# Designing a minibinder against a PRC-barrel protein

The target was a PRC-barrel domain-containing protein from Myxococcia.

Target sequence: MRIRYTRLKVMEVVADAEGRLLGSVRRLLFDSRKRVMLGLAFKGRTLSTEHWARAEDIGRVGENIVFLKNAAAAHDDQPPGRDLEDMFGLSVTSLDGKRLGSLDDAVFESDDWTLKALVLDNGGEVDVDADTVLGEDTILLRKGAADEVRHPVTAGGGFFSRIFHSQPPPPTPERPRRSRRRRKD

Starting binder: SLREEIDRYAEDIKEALEEKGLDLMSLEEIRRIVEKYMKKAEEGMPKIEALEKIFGEIRDEVLRRAQ

The two are predicted to dock like this:
Amino acid sequence: MRIRYTRLKVMEVVADAEGRLLGSVRRLLFDSRKRVMLGLAFKGRTLSTEHWARAEDIGRVGENIVFLKNAAAAHDDQPPGRDLEDMFGLSVTSLDGKRLGSLDDAVFESDDWTLKALVLDNGGEVDVDADTVLGEDTILLRKGAADEVRHPVTAGGGFFSRIFHSQPPPPTPERPRRSRRRRKD
Amino acid sequence: SLREEIDRYAEDIKEALEEKGLDLMSLEEIRRIVEKYMKKAEEGMPKIEALEKIFGEIRDEVLRRAQ
């Protein structure tokens, strides 16, 4: 099943074997070279520090809940990888020089947690392939990727799904981000 | 016990909402939803389904109040 990072980010983490709520998802731990989710970081009231679980220990993903196999899958040491959100806002450009937009979301395969598609700031979705480069400052896609951008319909599962996705808050008028736009200098 | 589990879930959910800046429901309101579905789980609703309904109702109410 394909799932967007922003869906995972609002989920709770439950240890399936114990039936225990462990906390809320905080970060997706990402390996940009292998293009996979390594795990999820989460924090809850019963945890003294942020914990994390390996992707292989995720047994099931529901509508609102990530189910870990058991509570022992929760680790309190330093997690691997980097925060996927560090890549958001990066320019997405194809090798033929077309700018597709900025990264806004990412789509993963829940069976193996590989990155399958990028979501652009205009809502467009484009598949990741062997020619994709996830750089520190920019994302580079194959030649012709701009012609392969999809605009998926978000009214998939029913009335509830349509309400949740069909009326985002009105966008704030664009303002200069003096301290946040250092790359333009 | 069931009462203790309800209280722990409600407190954990309240804290999670506070941390996300979505502290729009009282602990009593959250507890009422948790209790409703935990009692249904005792009556035969699968535990996974009960948890999904709890978090679904809380999410829906928070979104409604945030508008």
């Amino acid at each position: 099943m394909r799932i967007r990072y922003t869906r995972l980010k609002v989920m709770e983490v439950v240890a399936d074997a114990e039936g225990r709520l462990l906390g809320s998802v905080r970060r997706l731990l990402f390996d940009s070279r292998k293009r996979v989710m390594l795990g999820l970081a989460f924090k809850g009231r019963t945890l003294s520090t942020e914990h994390w679980a390996r992707a292989e220990d995720i047994g099931r993903v529901g509508e609102n809940i990530v189910f870990l196999k058991n509570a022992a899958a929760a680790h309190d040491d330093q997690p691997p990888g980097r925060d996927l959100e560090d890549m958001f806002g990066l320019s997405v450009t194809s090798l033929d020089g077309k700018r597709l937009g900025s990264l806004d979301d990412a789509v993963f395969e829940s069976d193996d947690w590989t990155l399958k598609a990028l979501v652009l700031d205009n809502g467009g979705e484009v598949d990741v392939d062997a020619d994709t480069v996830l750089g520190e400052d920019t994302i580079l896609l194959r030649k012709g990727a701009a012609d392969e951008v999809r605009h998926p319909v978000t009214a998939g599962g029913g009335f509830f799904s349509r309400i949740f996705h069909s009326q985002p808050p009105p966008p704030t008028p664009e303002r200069p981000r003096r301290s946040r736009r250092r790359r333009k200098d | 016990s069931l009462r203790e589990e309800i209280d722990r879930y409600a407190e954990d959910i309240k804290e999670a909402l506070e941390e996300k800046g979505l502290d729009l429901m009282s602990l009593e309101e959250i507890r009422r939803i948790v209790e409703k579905y935990m009692k249904k789980a005792e009556e035969g609703m699968p535990k996974i389904e009960a948890l999904e309904k709890i978090f679904g109702e809380i999410r829906d109410e928070v979104l409604r109040r945030a508008q």

Binding was never measured: every structure and effect described here came from computational prediction.

## Helix 1 and the target's R45

The first variant combined E11→D and D12→F in helix 1 of the binder. Both original residues lay against the target's R45, and E11 formed a salt bridge with it. The variant was a poorer predicted binder, with no reliable placement on the target. Shortening one acidic side chain and removing the other may have left the arginine less well paired, but the two effects could not be separated.

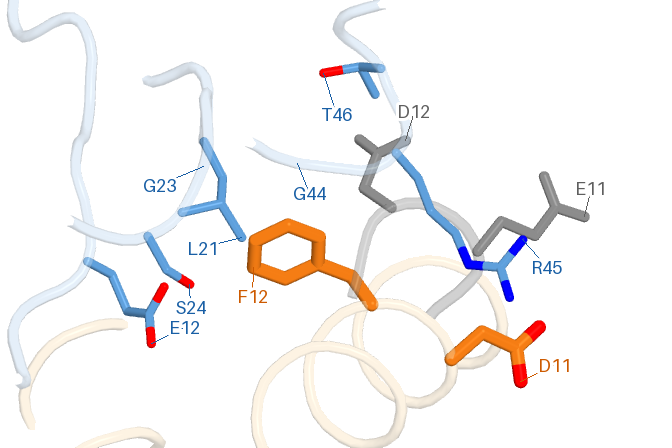
Binder mutations E11→D and D12→F near target G44, R45 and T46, with old side chains in gray, new ones in orange and target residues in blue. Each close-up shows one of several predicted models, with close polar atoms joined by dashes; only those that persist from model to model count as bonds in the text.

## Binder Y9 and the target's G62–I65 segment

The next variant paired Y9→E with E52→D. The binder's Y9 had touched target L21 and hydrogen-bonded to the backbone of target G19. Its E52, in helix 3, had rested along target G62 to I65, hydrogen-bonding to the backbone of E63 and N64 and to the N64 side chain. Together the mutations were predicted to impair binding, and the pose was uncertain. Either the loss of the aromatic ring or aspartate's shorter reach could have been responsible.

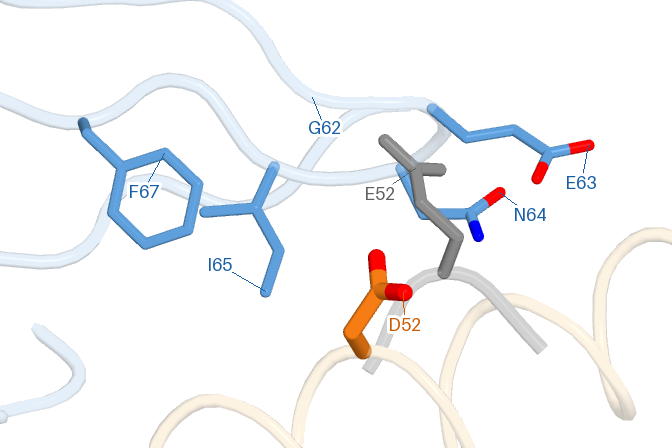
Binder E52→D beside target G62, E63, N64, I65 and F67.

E52→K changed only the glutamate lying along that segment. This too gave a poorer predicted binder without a dependable pose. A carboxylate can accept hydrogen bonds from backbone NH groups, whereas lysine's amino group is a donor, so the original bonds probably could not be rebuilt.

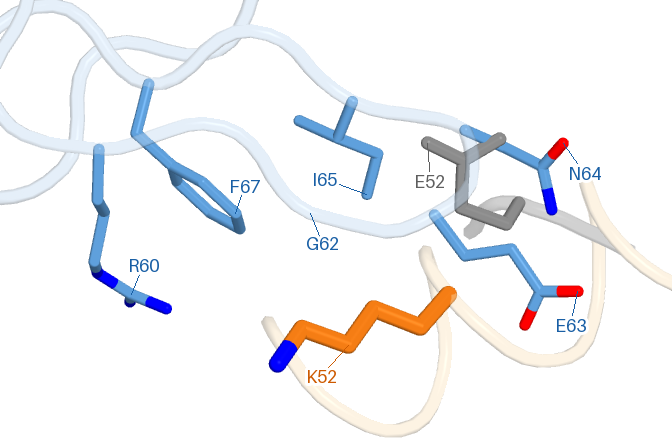
Binder E52→K with target R60, G62 to I65 and F67.

## Acidic positions on helices 1 and 3

E19→D shortened a binder side chain that formed a salt bridge with target R26. Predicted binding was essentially unchanged, and E19 stayed. The variant's placement was too uncertain to show whether the bridge survived.

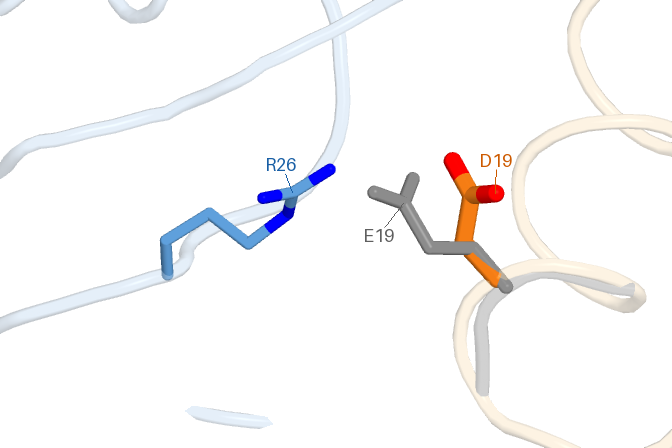
Binder E19→D and target R26, with the variant superimposed on the earlier design's pose.

D60→E lengthened a helix 3 residue that had no consistent contact with the target. It made little difference to predicted binding, plausibly because the charge was conserved at a position doing little at the interface. The pose was again unresolved, and the starting design remained the baseline.

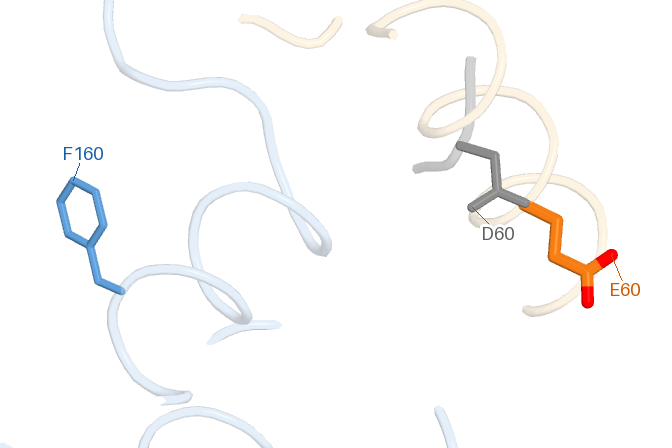
Binder D60→E near target F160.

## The target's K43–R45 stretch

E15→W replaced a helix 1 glutamate that had leaned on target R45 and hydrogen-bonded to its backbone. The variant was a far better predicted binder and became the baseline. The tryptophan gave up the hydrogen bond but spread across target K43, G44 and R45. A broad aromatic ring probably suited this surface because glycine leaves the backbone exposed, while lysine and arginine offer long aliphatic stems to pack against.

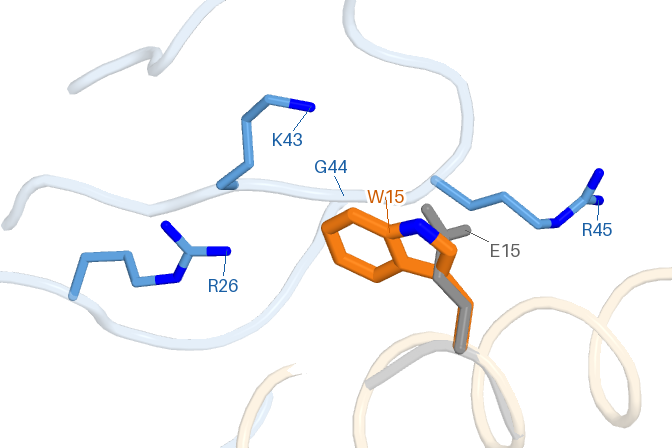
Binder E15→W with target R26, K43, G44 and R45, the old binder superimposed on the new pose.

## The nonpolar face of helix 3

F55→I and L63→F were introduced together. The binder's F55 had contacted target E12, L21, N64 and I65, while its L63 had touched F164 in the target's C-terminal region. The pair was predicted to improve binding and was carried forward.

I55 kept the contacts with target E12, N64 and I65 but not L21, and F63 met target F159. The binder's R59 gained packing against target N64 and lost a salt bridge to target E63, while binder E52 stopped packing on N64. A smaller residue at 55 may have let the helix settle more comfortably, although neither mutation was tested alone.

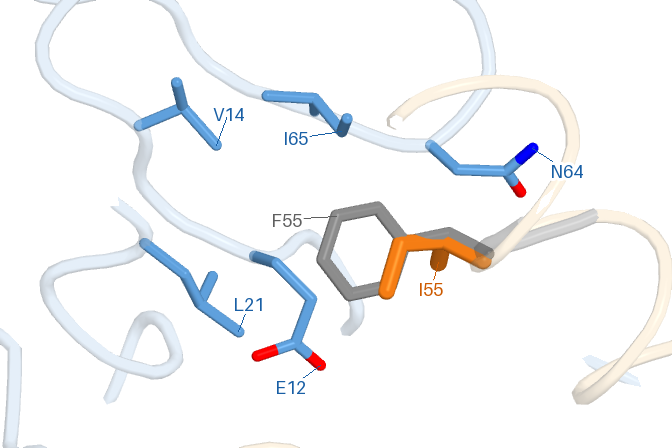
Binder F55→I among target E12, V14, L21, N64 and I65.

## Binder positions 15 and 20

W15→E and K20→Q altered two residues of helix 1. In the baseline, W15 covered target K43 to R45 and K20 touched target F164. This variant was a much poorer predicted binder, could not be placed with confidence, and was discarded. Given the earlier effect of E15→W alone, losing the tryptophan was the likeliest cause, though K20→Q may have contributed.

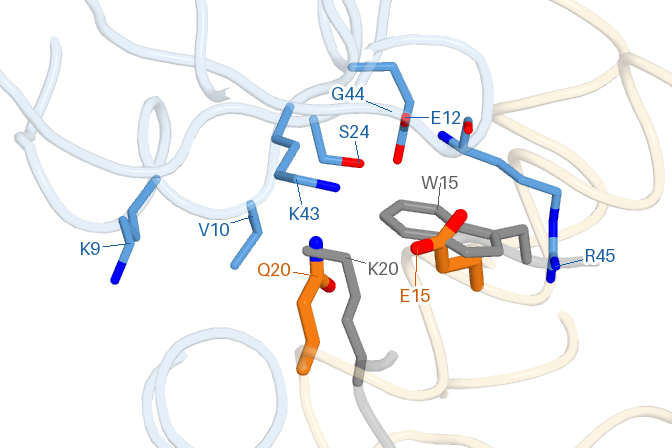
Binder W15→E and K20→Q with target K9, V10, E12, S24 and K43 to R45.

## Around the target's I163 and F164

A66→Q enlarged a residue at the end of the binder's helix 3 that only grazed target I163. Predicted binding stayed about level, so the baseline stood. The glutamine found no lasting partner, the pose moved, and binder K20 lost contact with target F164, suggesting that these peripheral contacts mattered little.

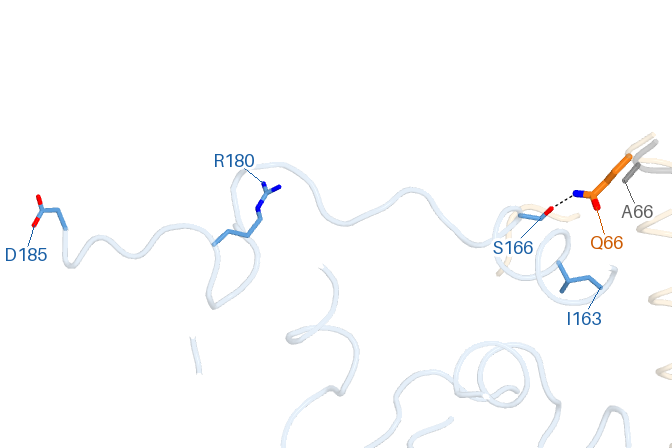
Binder A66→Q near target I163, S166, R180 and D185.

L17→Y changed a helix 1 leucine with no regular target contact. The mutation was predicted to impair binding and was not kept. The tyrosine made no stable contact either, but the binder shifted and its R59 no longer packed against target N64. The bulkier ring may have disturbed the packing of the binder's own helices, an explanation the contacts could not confirm.

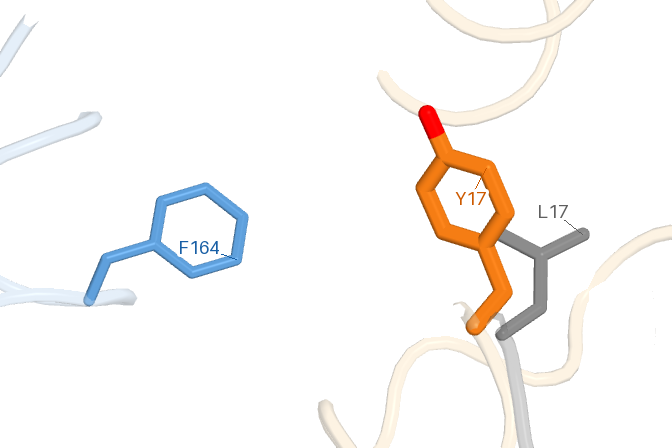
Binder L17→Y near target F164.

## The target's R60 and F67

I48→H replaced a helix 3 isoleucine that, in the baseline, rested on target F67. The result was a better predicted binder, which became the new baseline. Histidine retained the F67 contact and both packed against and hydrogen-bonded to target R60. Binder E52 regained its packing on target N64 and added a hydrogen bond to the backbone of target I65, while binder L22 left target F164. A ring that is both flat and polar seemed well matched to a site shared by phenylalanine and arginine.

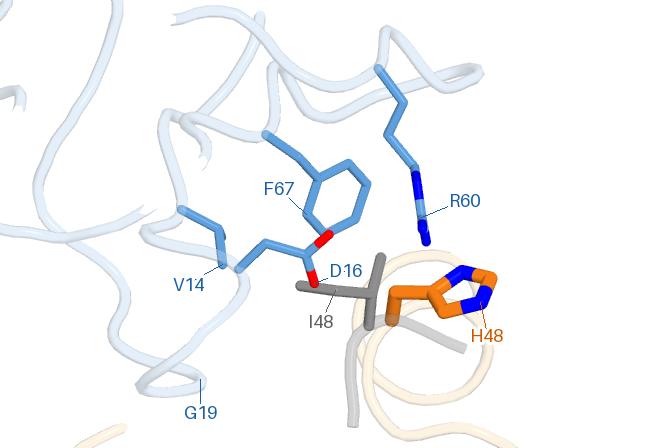
Binder I48→H with target V14, D16, G19, R60 and F67.

## The loop after helix 1

L22→V trimmed a binder loop residue that now had no persistent target contact. It had no appreciable effect on predicted binding and was not adopted. The valine did touch target F164, another hint that this contact was worth little.

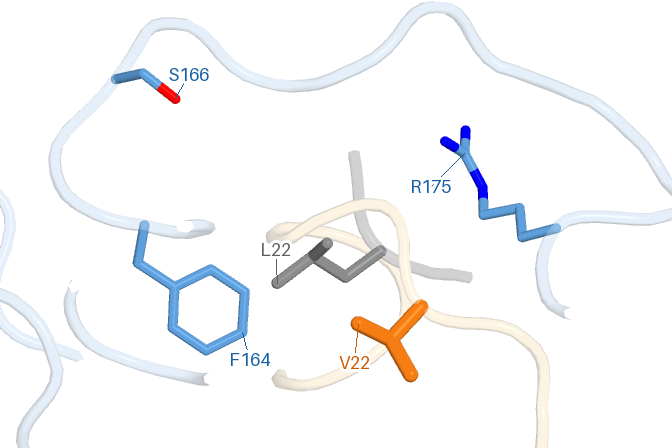
Binder L22→V near target F164, S166 and R175.

L24→R put a charge in the same loop, in place of a leucine that also lacked a steady partner on the target. The variant was a comparable predicted binder, and L24 was retained. The arginine did not engage the target consistently, which probably explained the tolerance, although binder Y9 picked up packing against target G19.

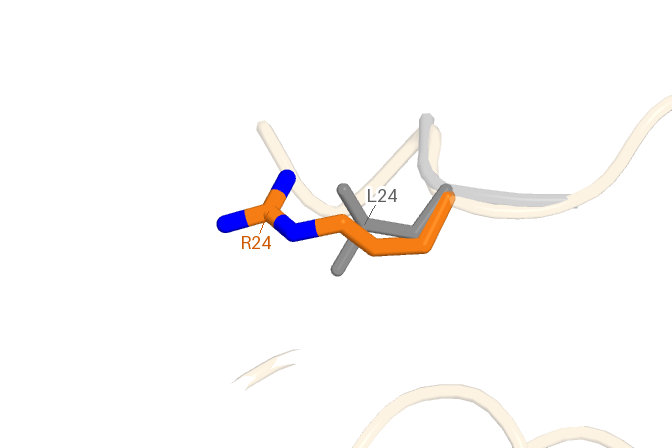
Binder L24→R, with the old binder superimposed on the new pose and no target residue near enough to draw.

## Polar contacts around the target's N64

E52→W placed a large ring where the binder's glutamate touched target G62 to I65 and F67, hydrogen-bonding to the E63–I65 backbone and the N64 side chain. It was predicted to impair binding severely and was rejected. The tryptophan touched only target G62, those hydrogen bonds disappeared, and the pose changed, with binder L22 meeting target F164. As with lysine, the likely problem was the missing carboxylate, here compounded by bulk.

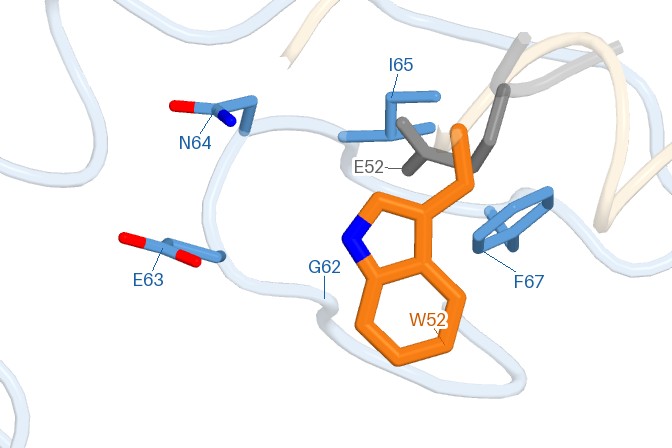
Binder E52→W beside target G62, E63, N64, I65 and F67.

R59→K exchanged one basic binder residue for another. The arginine had formed a salt bridge with target E12, hydrogen-bonded to the backbone of target V10, and both packed against and hydrogen-bonded to target N64. Predicted binding hardly changed, and R59 stayed. Lysine preserved only the V10 bond, the pose shifted, and binder H48 lost its hydrogen bond to target R60. The contacts did not explain why these losses cost so little.

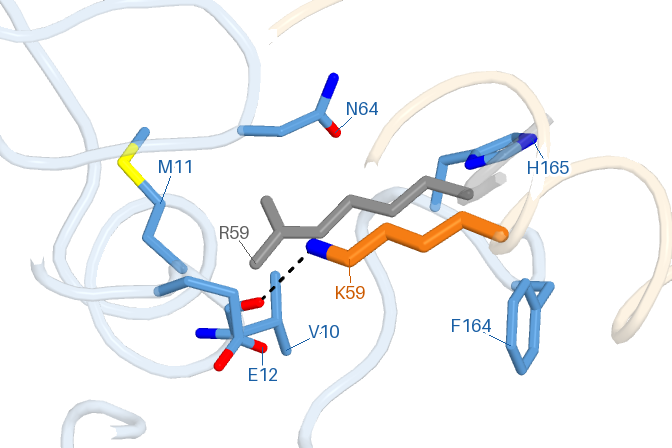
Binder R59→K with target V10, M11, E12, N64, F164 and H165.

## The complete interface

The best design carried E15→W, I48→H, F55→I and L63→F. It was a far better predicted binder than the starting design, and its interface was modelled with confidence.

Final binder: SLREEIDRYAEDIKWALEEKGLDLMSLEEIRRIVEKYMKKAEEGMPKHEALEKIIGEIRDEVFRRAQ

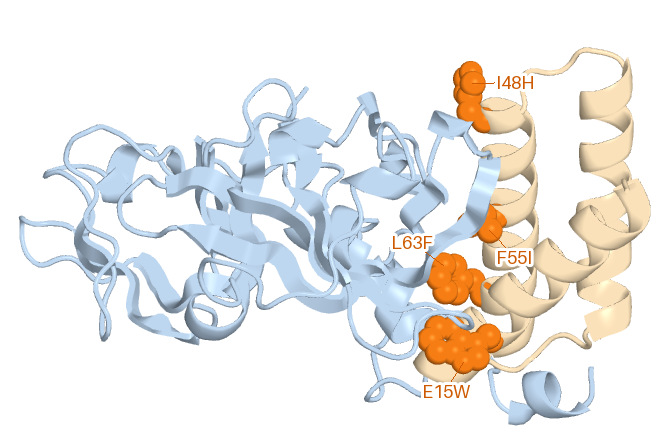
The final complex, with the target in pale blue, the binder in pale orange and side chains that differ from the start as orange spheres.

On helix 1, the predictions favored tryptophan at binder position 15, covering target K43 to R45. Around it, binder E11 and D12 paired with target R45, and binder Y9 met target G19 and L21. These neighbors were changed only in double mutants, so their individual importance remained uncertain.

On helix 3, the predictions favored glutamate at 52 to hydrogen-bond with the target's E63–I65 backbone, and histidine at 48 against target R60 and F67. Isoleucine at 55, beside target I65, was favored only jointly with phenylalanine at 63, which had no steady contact in the final model. Position 59 accepted either arginine or lysine, and the mutations tried at binder positions 19, 22, 24, 60 and 66 offered no clear gain.

The predictions argued against lysine or tryptophan at binder position 52, tyrosine at 17, and a return to glutamate at 15. Overall, they favored rings against the target's K43–R45 and R60/F67 surfaces and a carboxylate against its E63–I65 backbone.